# Side-chain swaps in a minibinder against ribosomal protein uL22

The target was the bacterial large ribosomal subunit protein uL22.

Target sequence: MVSAGRAVAKYIKTSPYKMRKVIDLIRGKDVNLALGLLENVEKRSRIYLIRALKSAIASAKQGGKVKQDDLFIWKITADDGPTMRRYKAAAMGRATMIRKRTSHITIELGRTETPKIGKK

Starting binder sequence: HHESEEELEESIALIEEDLKELEEDMEAYMMFLSQFIENGGGPGDKKILEMMSDSAFNMANDIEAIILTLQ

The two are predicted to dock like this:
């Protein structure tokens, strides 16, 4: 089994640059430690990453065989999503165009009970 | 570790931001719709429809962000 649990979150309203800085903080960490570390980060990144991480944990715990304490963040990436073209309405039918960047996050969990780290 | 009232308050604040953005995107959509109707098949109709499409895409993203926060 390559991944114990997986989550993908697409079209996140945060730039990939900002998201990667947070991701670097938690990559490779035990999921409980990662959840704690995320409490000290910027609000939007915190909410999205905590929700995605909890989703991956729930995916790993399906079937009742894996405990949360045995999970770590094996892979986590932030990819560029589409740039949103938002229009703010102005007087007299005018609009100002504003670009907003988005991200796609992929999280894959591993199990600490498996000594596969030593085999590589 | 499960966050309590602070996590809920931050989630509510984030949802409120996304709802404000949703409202702005809906306003833009409605503005372009009005322009399309008044243009009546003239030049620029395609560009107006493209801006409507962008606004609709933005509304969908605003709603998905709220859904993600509620999970």
């Amino acid at each position: 089994m390559v991944s114990a649990g997986r989550a993908v979150a697409k079209y996140i309203k945060t730039s990939p640059y900002k998201m990667r800085k947070v991701i670097d903080l938690i990559r490779g960490k035990d999921v409980n430690l990662a959840l704690g570390l995320l409490e000290n980060v910027e609000k939007r990144s915190r909410i999205y990453l905590i929700r995605a991480l909890k989703s991956a944990i729930a995916s790993a715990k399906q079937g009742g065989k894996v405990k949360q304490d045995d999970l770590f963040i094996w892979k986590i990436t932030a990819d560029d999503g589409p740039t949103m073209r938002r229009y703010k309405a102005a007087a007299m039918g005018r609009a100002t165009m504003i670009r907003k960047r988005t991200s796609h996050i992929t999280i894959e969990l591993g199990r600490t009970e498996t000594p596969k780290i030593g085999k590589k | 570790h499960h966050e309590s009232e602070e996590e809920l308050e931050e989630s509510i604040a984030l949802i409120e931001e996304d709802l404000k953005e949703l409202e702005e995107d809906m306003e833009a959509y409605m503005m372009f719709l009005s322009q399309f109707i008044e243009n009546g098949g003239g030049p620029g109709d395609k560009k107006i429809l493209e801006m409507m499409s962008d606004s609709a895409f933005n509304m969908a993203n605003d709603i998905e962000a709220i859904i993600l926060t509620l999970q």

All complexes were modelled, and the binding outcomes drawn from them are predictions rather than measurements.

## Round 1: Leu25, Leu28 and Gly65

With leucine in place of both Asp25 and Ala28, and glycine in place of Ala65, the binder was predicted to hold the target far more loosely than the starting design did. In the binder's first helix, Asp25 had formed a salt bridge with target Arg86, and Ala28 had rested against target Tyr87. Ala65, in the second helix, had grazed target Lys13 and Tyr48. The variant could not be placed reliably, so its contacts were unknown, and the starting design was retained.

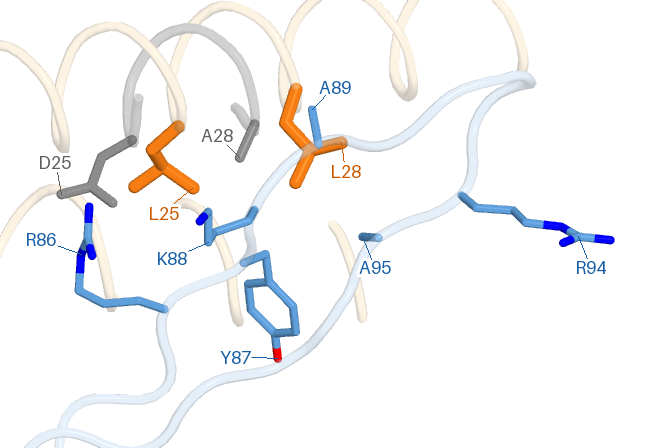
Leucine in place of Asp25 and Ala28, overlaid on the earlier pose near target Arg86, Tyr87 and Ala95, with old side chains gray, new ones orange and target residues blue. Only one of the repeated predictions is pictured each time, with dashes for its possible hydrogen bonds; the text goes by what most predictions agree on, which may be fewer bonds.

## Round 2: Lys6 and Asn64

In the models, lysine in place of binder Glu6 and asparagine in place of Glu64 appeared to boost binding. Position 6, in the first helix, had no lasting target contact before or after. Position 64, in the second, went from none to brushing target Lys10 and Tyr11. These contacts hardly explained the gain. Both swaps were carried forward.

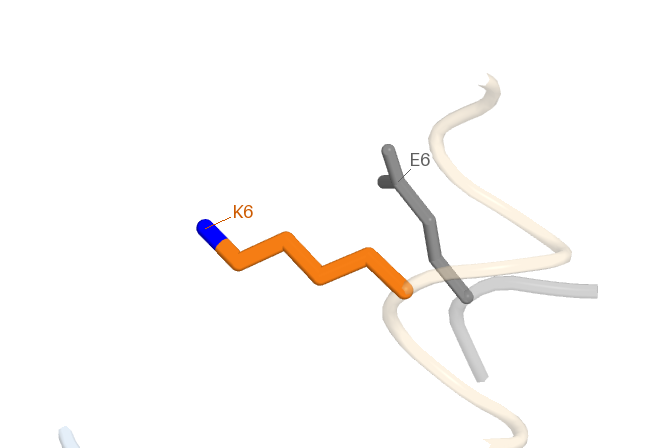
Lysine in place of Glu6, with no target residue near enough to be drawn.

## Round 3: Leu28 and Ile51

Against the best design so far, leucine in place of binder Ala28 with isoleucine in place of Met51 lost heavily on predicted binding. Both positions, one on each helix, still lay against target Tyr87, but binder Phe32 no longer did. Target Arg86 lost its salt bridge to binder Glu24 and paired with binder Glu21 and Asp62. The reshaped side chains may have crowded Phe32 away, though neither swap could be blamed alone. Both were dropped.

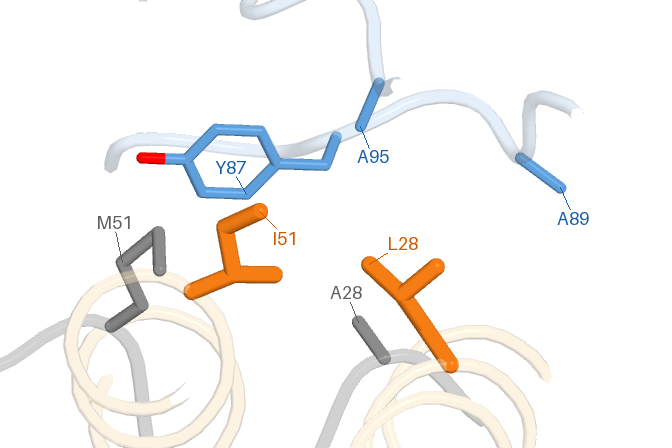
Leucine in place of Ala28 and isoleucine in place of Met51, beside target Tyr87, Ala89 and Ala95.

## Round 4: Phe2, Glu13 and Met19

The binder with phenylalanine in place of His2, glutamate in place of Ala13 and methionine in place of Leu19 was expected to bind more avidly than the best design so far. None of these first-helix positions had engaged the target consistently. Now Phe2 leaned on target Arg51 and Glu13 formed a salt bridge with target Lys43, while Met19 remained uninvolved. Either new contact may have outweighed the loss of binder Glu21's backbone hydrogen bond to target Arg86. All three swaps were kept.

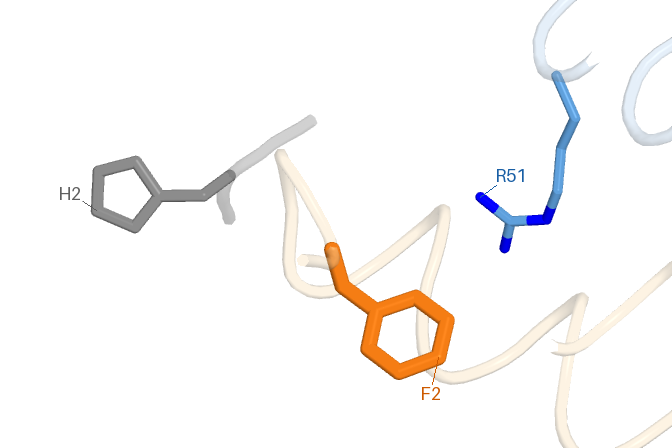
Phenylalanine in place of His2 near target Arg51, with the old binder overlaid on the new pose.

## Round 5: Ile32

Put simply, isoleucine in place of Phe32 made the modelled binder stick less tightly than the best design so far. The aromatic ring on the first helix had spanned target Tyr87 and Ala95, whereas isoleucine reached only Tyr87. A new contact between binder Met31 and target Ala89 apparently did not compensate for the smaller side chain. Phe32 stayed.

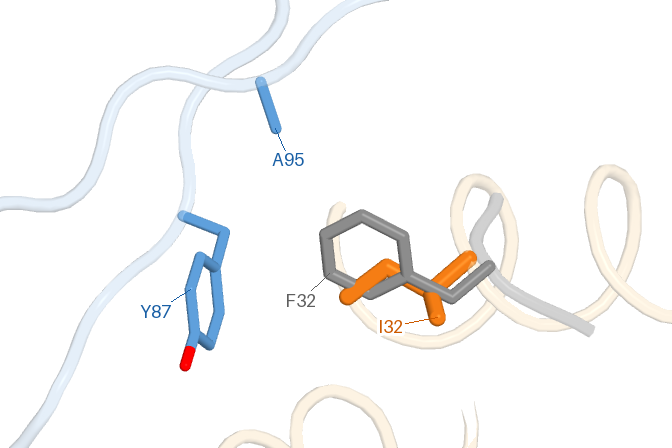
Isoleucine in place of Phe32, with target Tyr87 and Ala95.

## Round 6: Ala25 and Ile62

The computed outcome of alanine in place of binder Asp25 and isoleucine in place of Asp62 was a much less stable complex than that of the best design so far. Their respective salt bridges to target Arg86 and Lys13 gave way to glancing contacts with target Tyr87 and Lys13. Among other shifts, binder Asn58 let go of target Met84 and Arg85. Extra packing by binder Ala28 and Met31 seemingly could not replace the charge pairing, and the swaps were discarded.

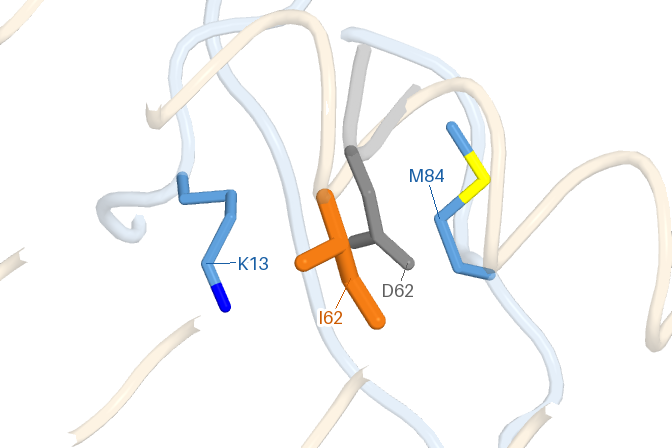
Isoleucine in place of Asp62, with target Lys13 and Met84.

## Round 7: Met61

With methionine in place of Asn61, the binder was predicted to hold the target more tightly than the best design so far. Asparagine at this second-helix position had touched only target Met84, while methionine also reached target Tyr11 and Thr102. Its longer, nonpolar chain probably filled that patch better. Binder Glu21 and Leu68 gained backbone hydrogen bonds to the target, although binder Glu7 lost a salt bridge and Asn64 a hydrogen bond. Met61 was carried forward.

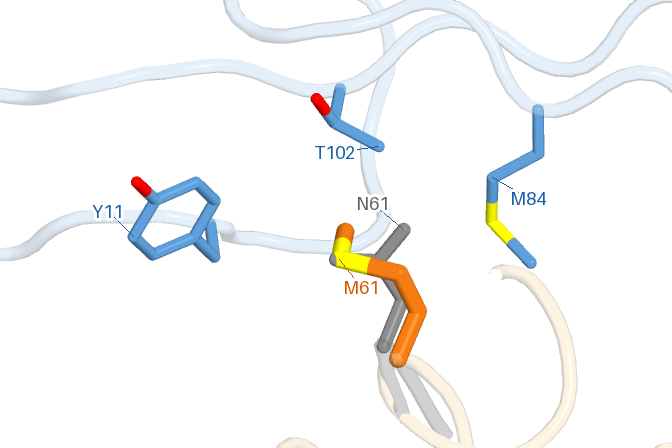
Methionine in place of Asn61, among target Tyr11, Met84 and Thr102.

## Round 8: Leu12 and Trp61

In the predictions, leucine in place of binder Ile12 and tryptophan in place of Met61 appeared to compromise binding severely. Position 12 had no stable target contact in either form. Trp61 kept methionine's partners and added target Pro82, which binder Phe57 lost. The bulky ring may have displaced its neighbour, although an effect of Leu12 on the binder's fold could not be excluded. Neither swap was kept.

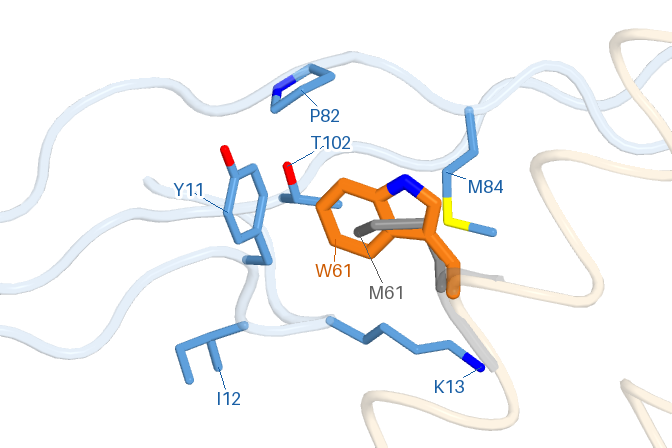
Tryptophan in place of Met61, near target Tyr11, Pro82, Met84 and Thr102.

## Round 9: Leu57

Against the best design so far, leucine in place of binder Phe57 lost on predicted binding. Phenylalanine had extended from the second helix onto target Pro82, whereas leucine found no lasting partner. Aromatic rings sit well against proline, and that loss probably outweighed a new salt bridge between binder Glu3 and target Lys54. Phe57 was retained.

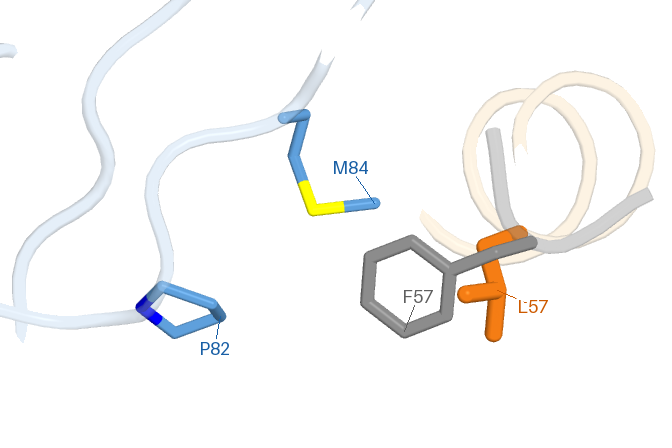
Leucine in place of Phe57, with target Pro82 and Met84.

## Round 10: Leu25, Leu50 and Val70

The binder with leucine in place of both Asp25 and Glu50, and valine in place of Leu70, was expected to bind far less avidly than the best design so far. No dependable arrangement on the target emerged. Beforehand, Glu50 had lacked a regular partner and Leu70 had only skimmed target Arg51. Losing Asp25's salt bridge to target Arg86 was thus the likeliest cause, consistent with rounds 1 and 6 but not isolated. All three swaps were dropped.

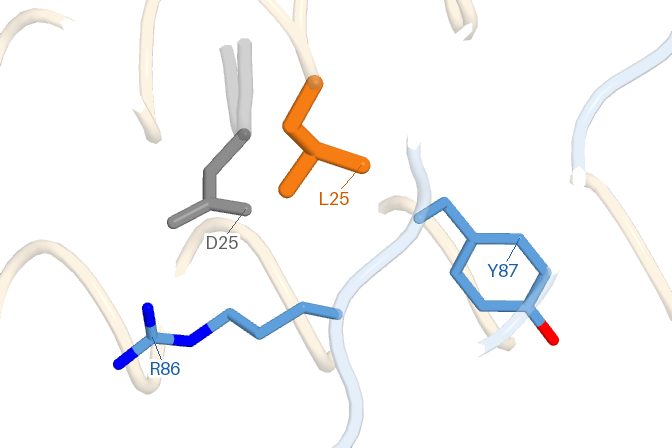
Leucine in place of Asp25, with target Arg86 and Tyr87.

## Round 11: Ala34, Gln51 and Ile61

In short, alanine in place of Ser34, glutamine in place of Met51 and isoleucine in place of Met61 left the modelled binder sticking about as tightly as before. Position 34 remained unengaged, and Gln51 preserved the contact with target Tyr87. Ile61 held target Tyr11 and Met84 while trading Thr102 for Lys13, suggesting that another medium-sized nonpolar residue could serve there. The swaps were not adopted.

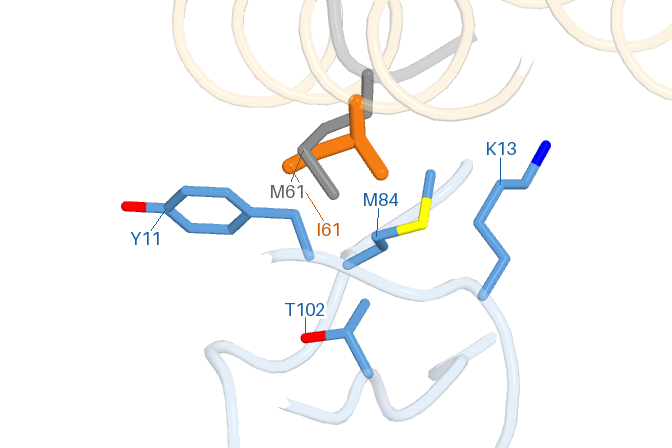
Isoleucine in place of Met61, among target Tyr11, Lys13, Met84 and Thr102.

## Round 12: Gln50

The computed outcome of glutamine in place of binder Glu50 was a complex of essentially unchanged stability. Neither side chain made a persistent target contact from this second-helix site, so its charge apparently mattered little. Glu50 stayed.

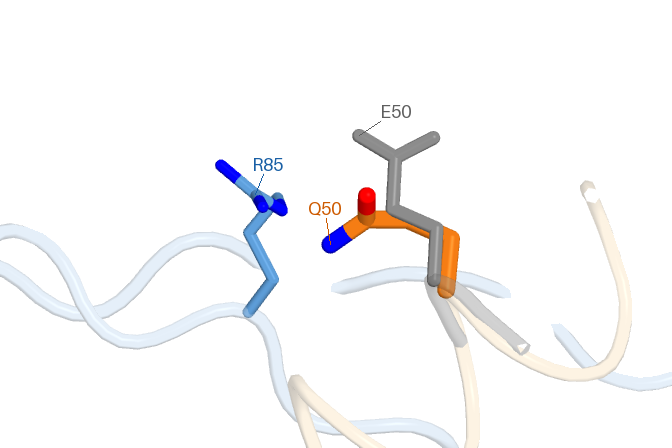
Glutamine in place of Glu50, with target Arg85.

## Round 13: Gln51, Gly53 and Ile61

With glutamine in place of Met51, glycine in place of Ser53 and isoleucine in place of Met61, the binder was predicted to hold on about as tightly as the best design so far. Gln51 and Ile61 repeated their contacts from round 11, and position 53 had no regular partner before or after. Glycine often weakens helices, but no net cost was evident here. None of the swaps was kept.

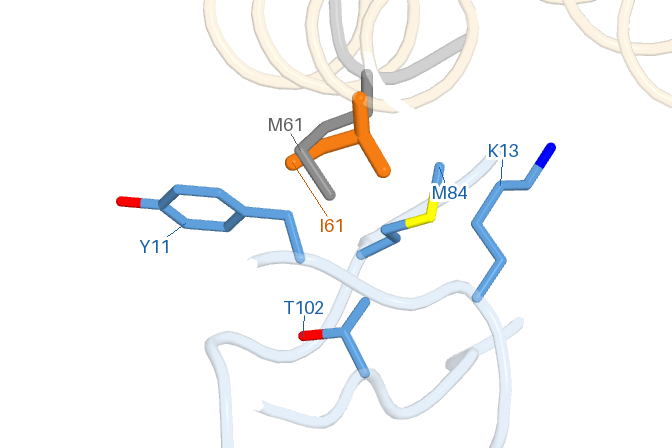
Isoleucine in place of Met61, beside target Tyr11, Lys13, Met84 and Thr102.

## Round 14: Met32 and Glu58

According to the models, methionine in place of binder Phe32 and glutamate in place of Asn58 appeared to compromise binding greatly. Like isoleucine earlier, Met32 kept target Tyr87 but missed Ala95. On the second helix, Glu58 stayed against target Arg86 but lost asparagine's contact with target Met84 and its hydrogen bond to the target's Arg85 backbone, perhaps because glutamate's side chain cannot donate one. Binder Met61 also lost target Thr102. Either swap could have contributed, and both were discarded.

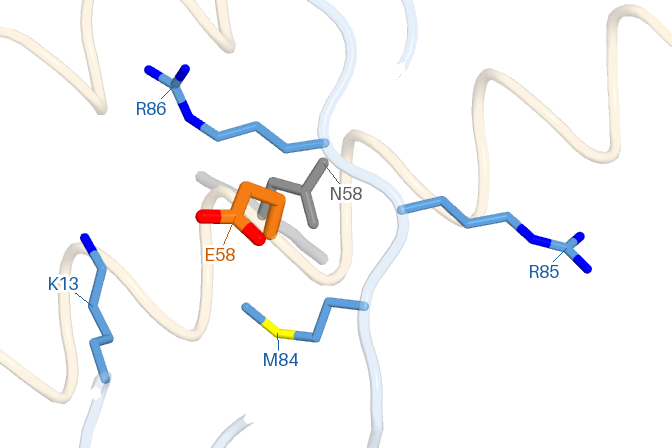
Glutamate in place of Asn58, with target Lys13, Met84, Arg85 and Arg86.

## Round 15: Asp17

Against the best design so far, aspartate in place of binder Glu17 roughly tied on predicted binding. Glutamate had formed salt bridges from the first helix to target Lys43 and Arg44, which the shorter aspartate scarcely reached. Binder Glu13 and Asp18 paired with those same residues and may have cushioned the loss. Glu17 was retained.

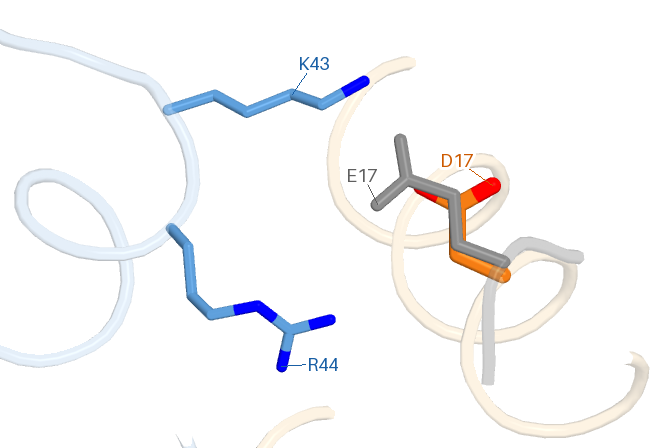
Aspartate in place of Glu17, with target Lys43 and Arg44.

## Round 16: Gln51

The binder with glutamine in place of Met51 was expected to bind about as avidly as the best design so far. Both residues lay against target Tyr87, suggesting that a flexible, unbranched chain of this length sufficed even with a polar tip. Met51 stayed.

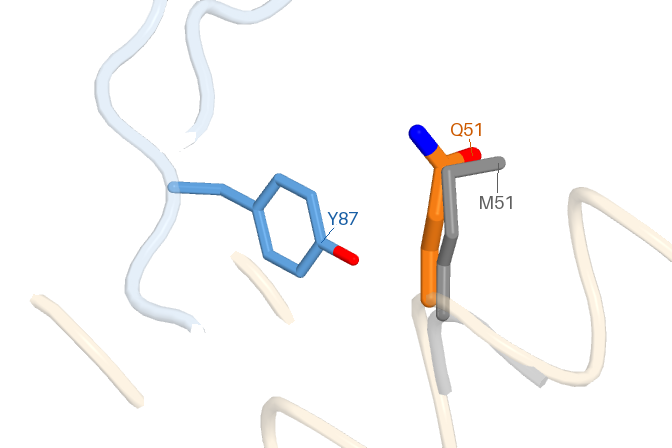
Glutamine in place of Met51, with target Tyr87.

## The combined swaps: Phe2, Lys6, Glu13, Met19, Met61 and Asn64

The best design overall arose in round 7 and included the swaps from rounds 2 and 4. Its predicted binding was far better than the starting design's, and its interface was modelled with confidence.

Final binder sequence: HFESEKELEESIELIEEDMKELEEDMEAYMMFLSQFIENGGGPGDKKILEMMSDSAFNMAMDINAIILTLQ

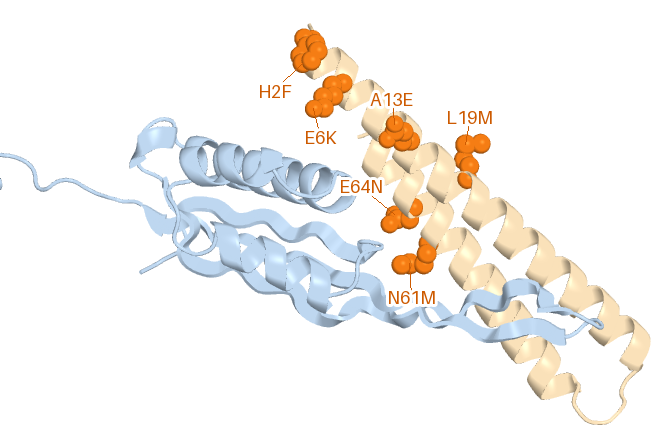
The whole final complex, with the target pale blue, the binder pale orange and the side chains that differ from the start as orange spheres.

The predictions favored an acidic binder face against this basic target. Binder Glu10, Glu13, Glu17 and Asp18 met the target's helical Lys43, Arg44 and Arg46, while binder Glu21, Glu24, Asp25 and Asp62 met target Lys13, Arg86 and Lys88. Shortening binder Glu17 was tolerated, whereas every variant lacking Asp25 fared far worse, albeit always alongside other swaps.

For packing, the predictions favored phenylalanine at binder position 32, against target Tyr87 and Ala95, and at position 57, against target Pro82. They also favored a medium-sized nonpolar residue such as methionine at binder position 61, and probably asparagine at 58 to bond with the target backbone. Binder position 51 accepted methionine or glutamine. The changes to avoid were non-aromatic replacements at 32 or 57 and, on the weaker evidence of combined swaps, nonpolar residues at 25 or 62, leucine at 28, glutamate at 58 and tryptophan at 61.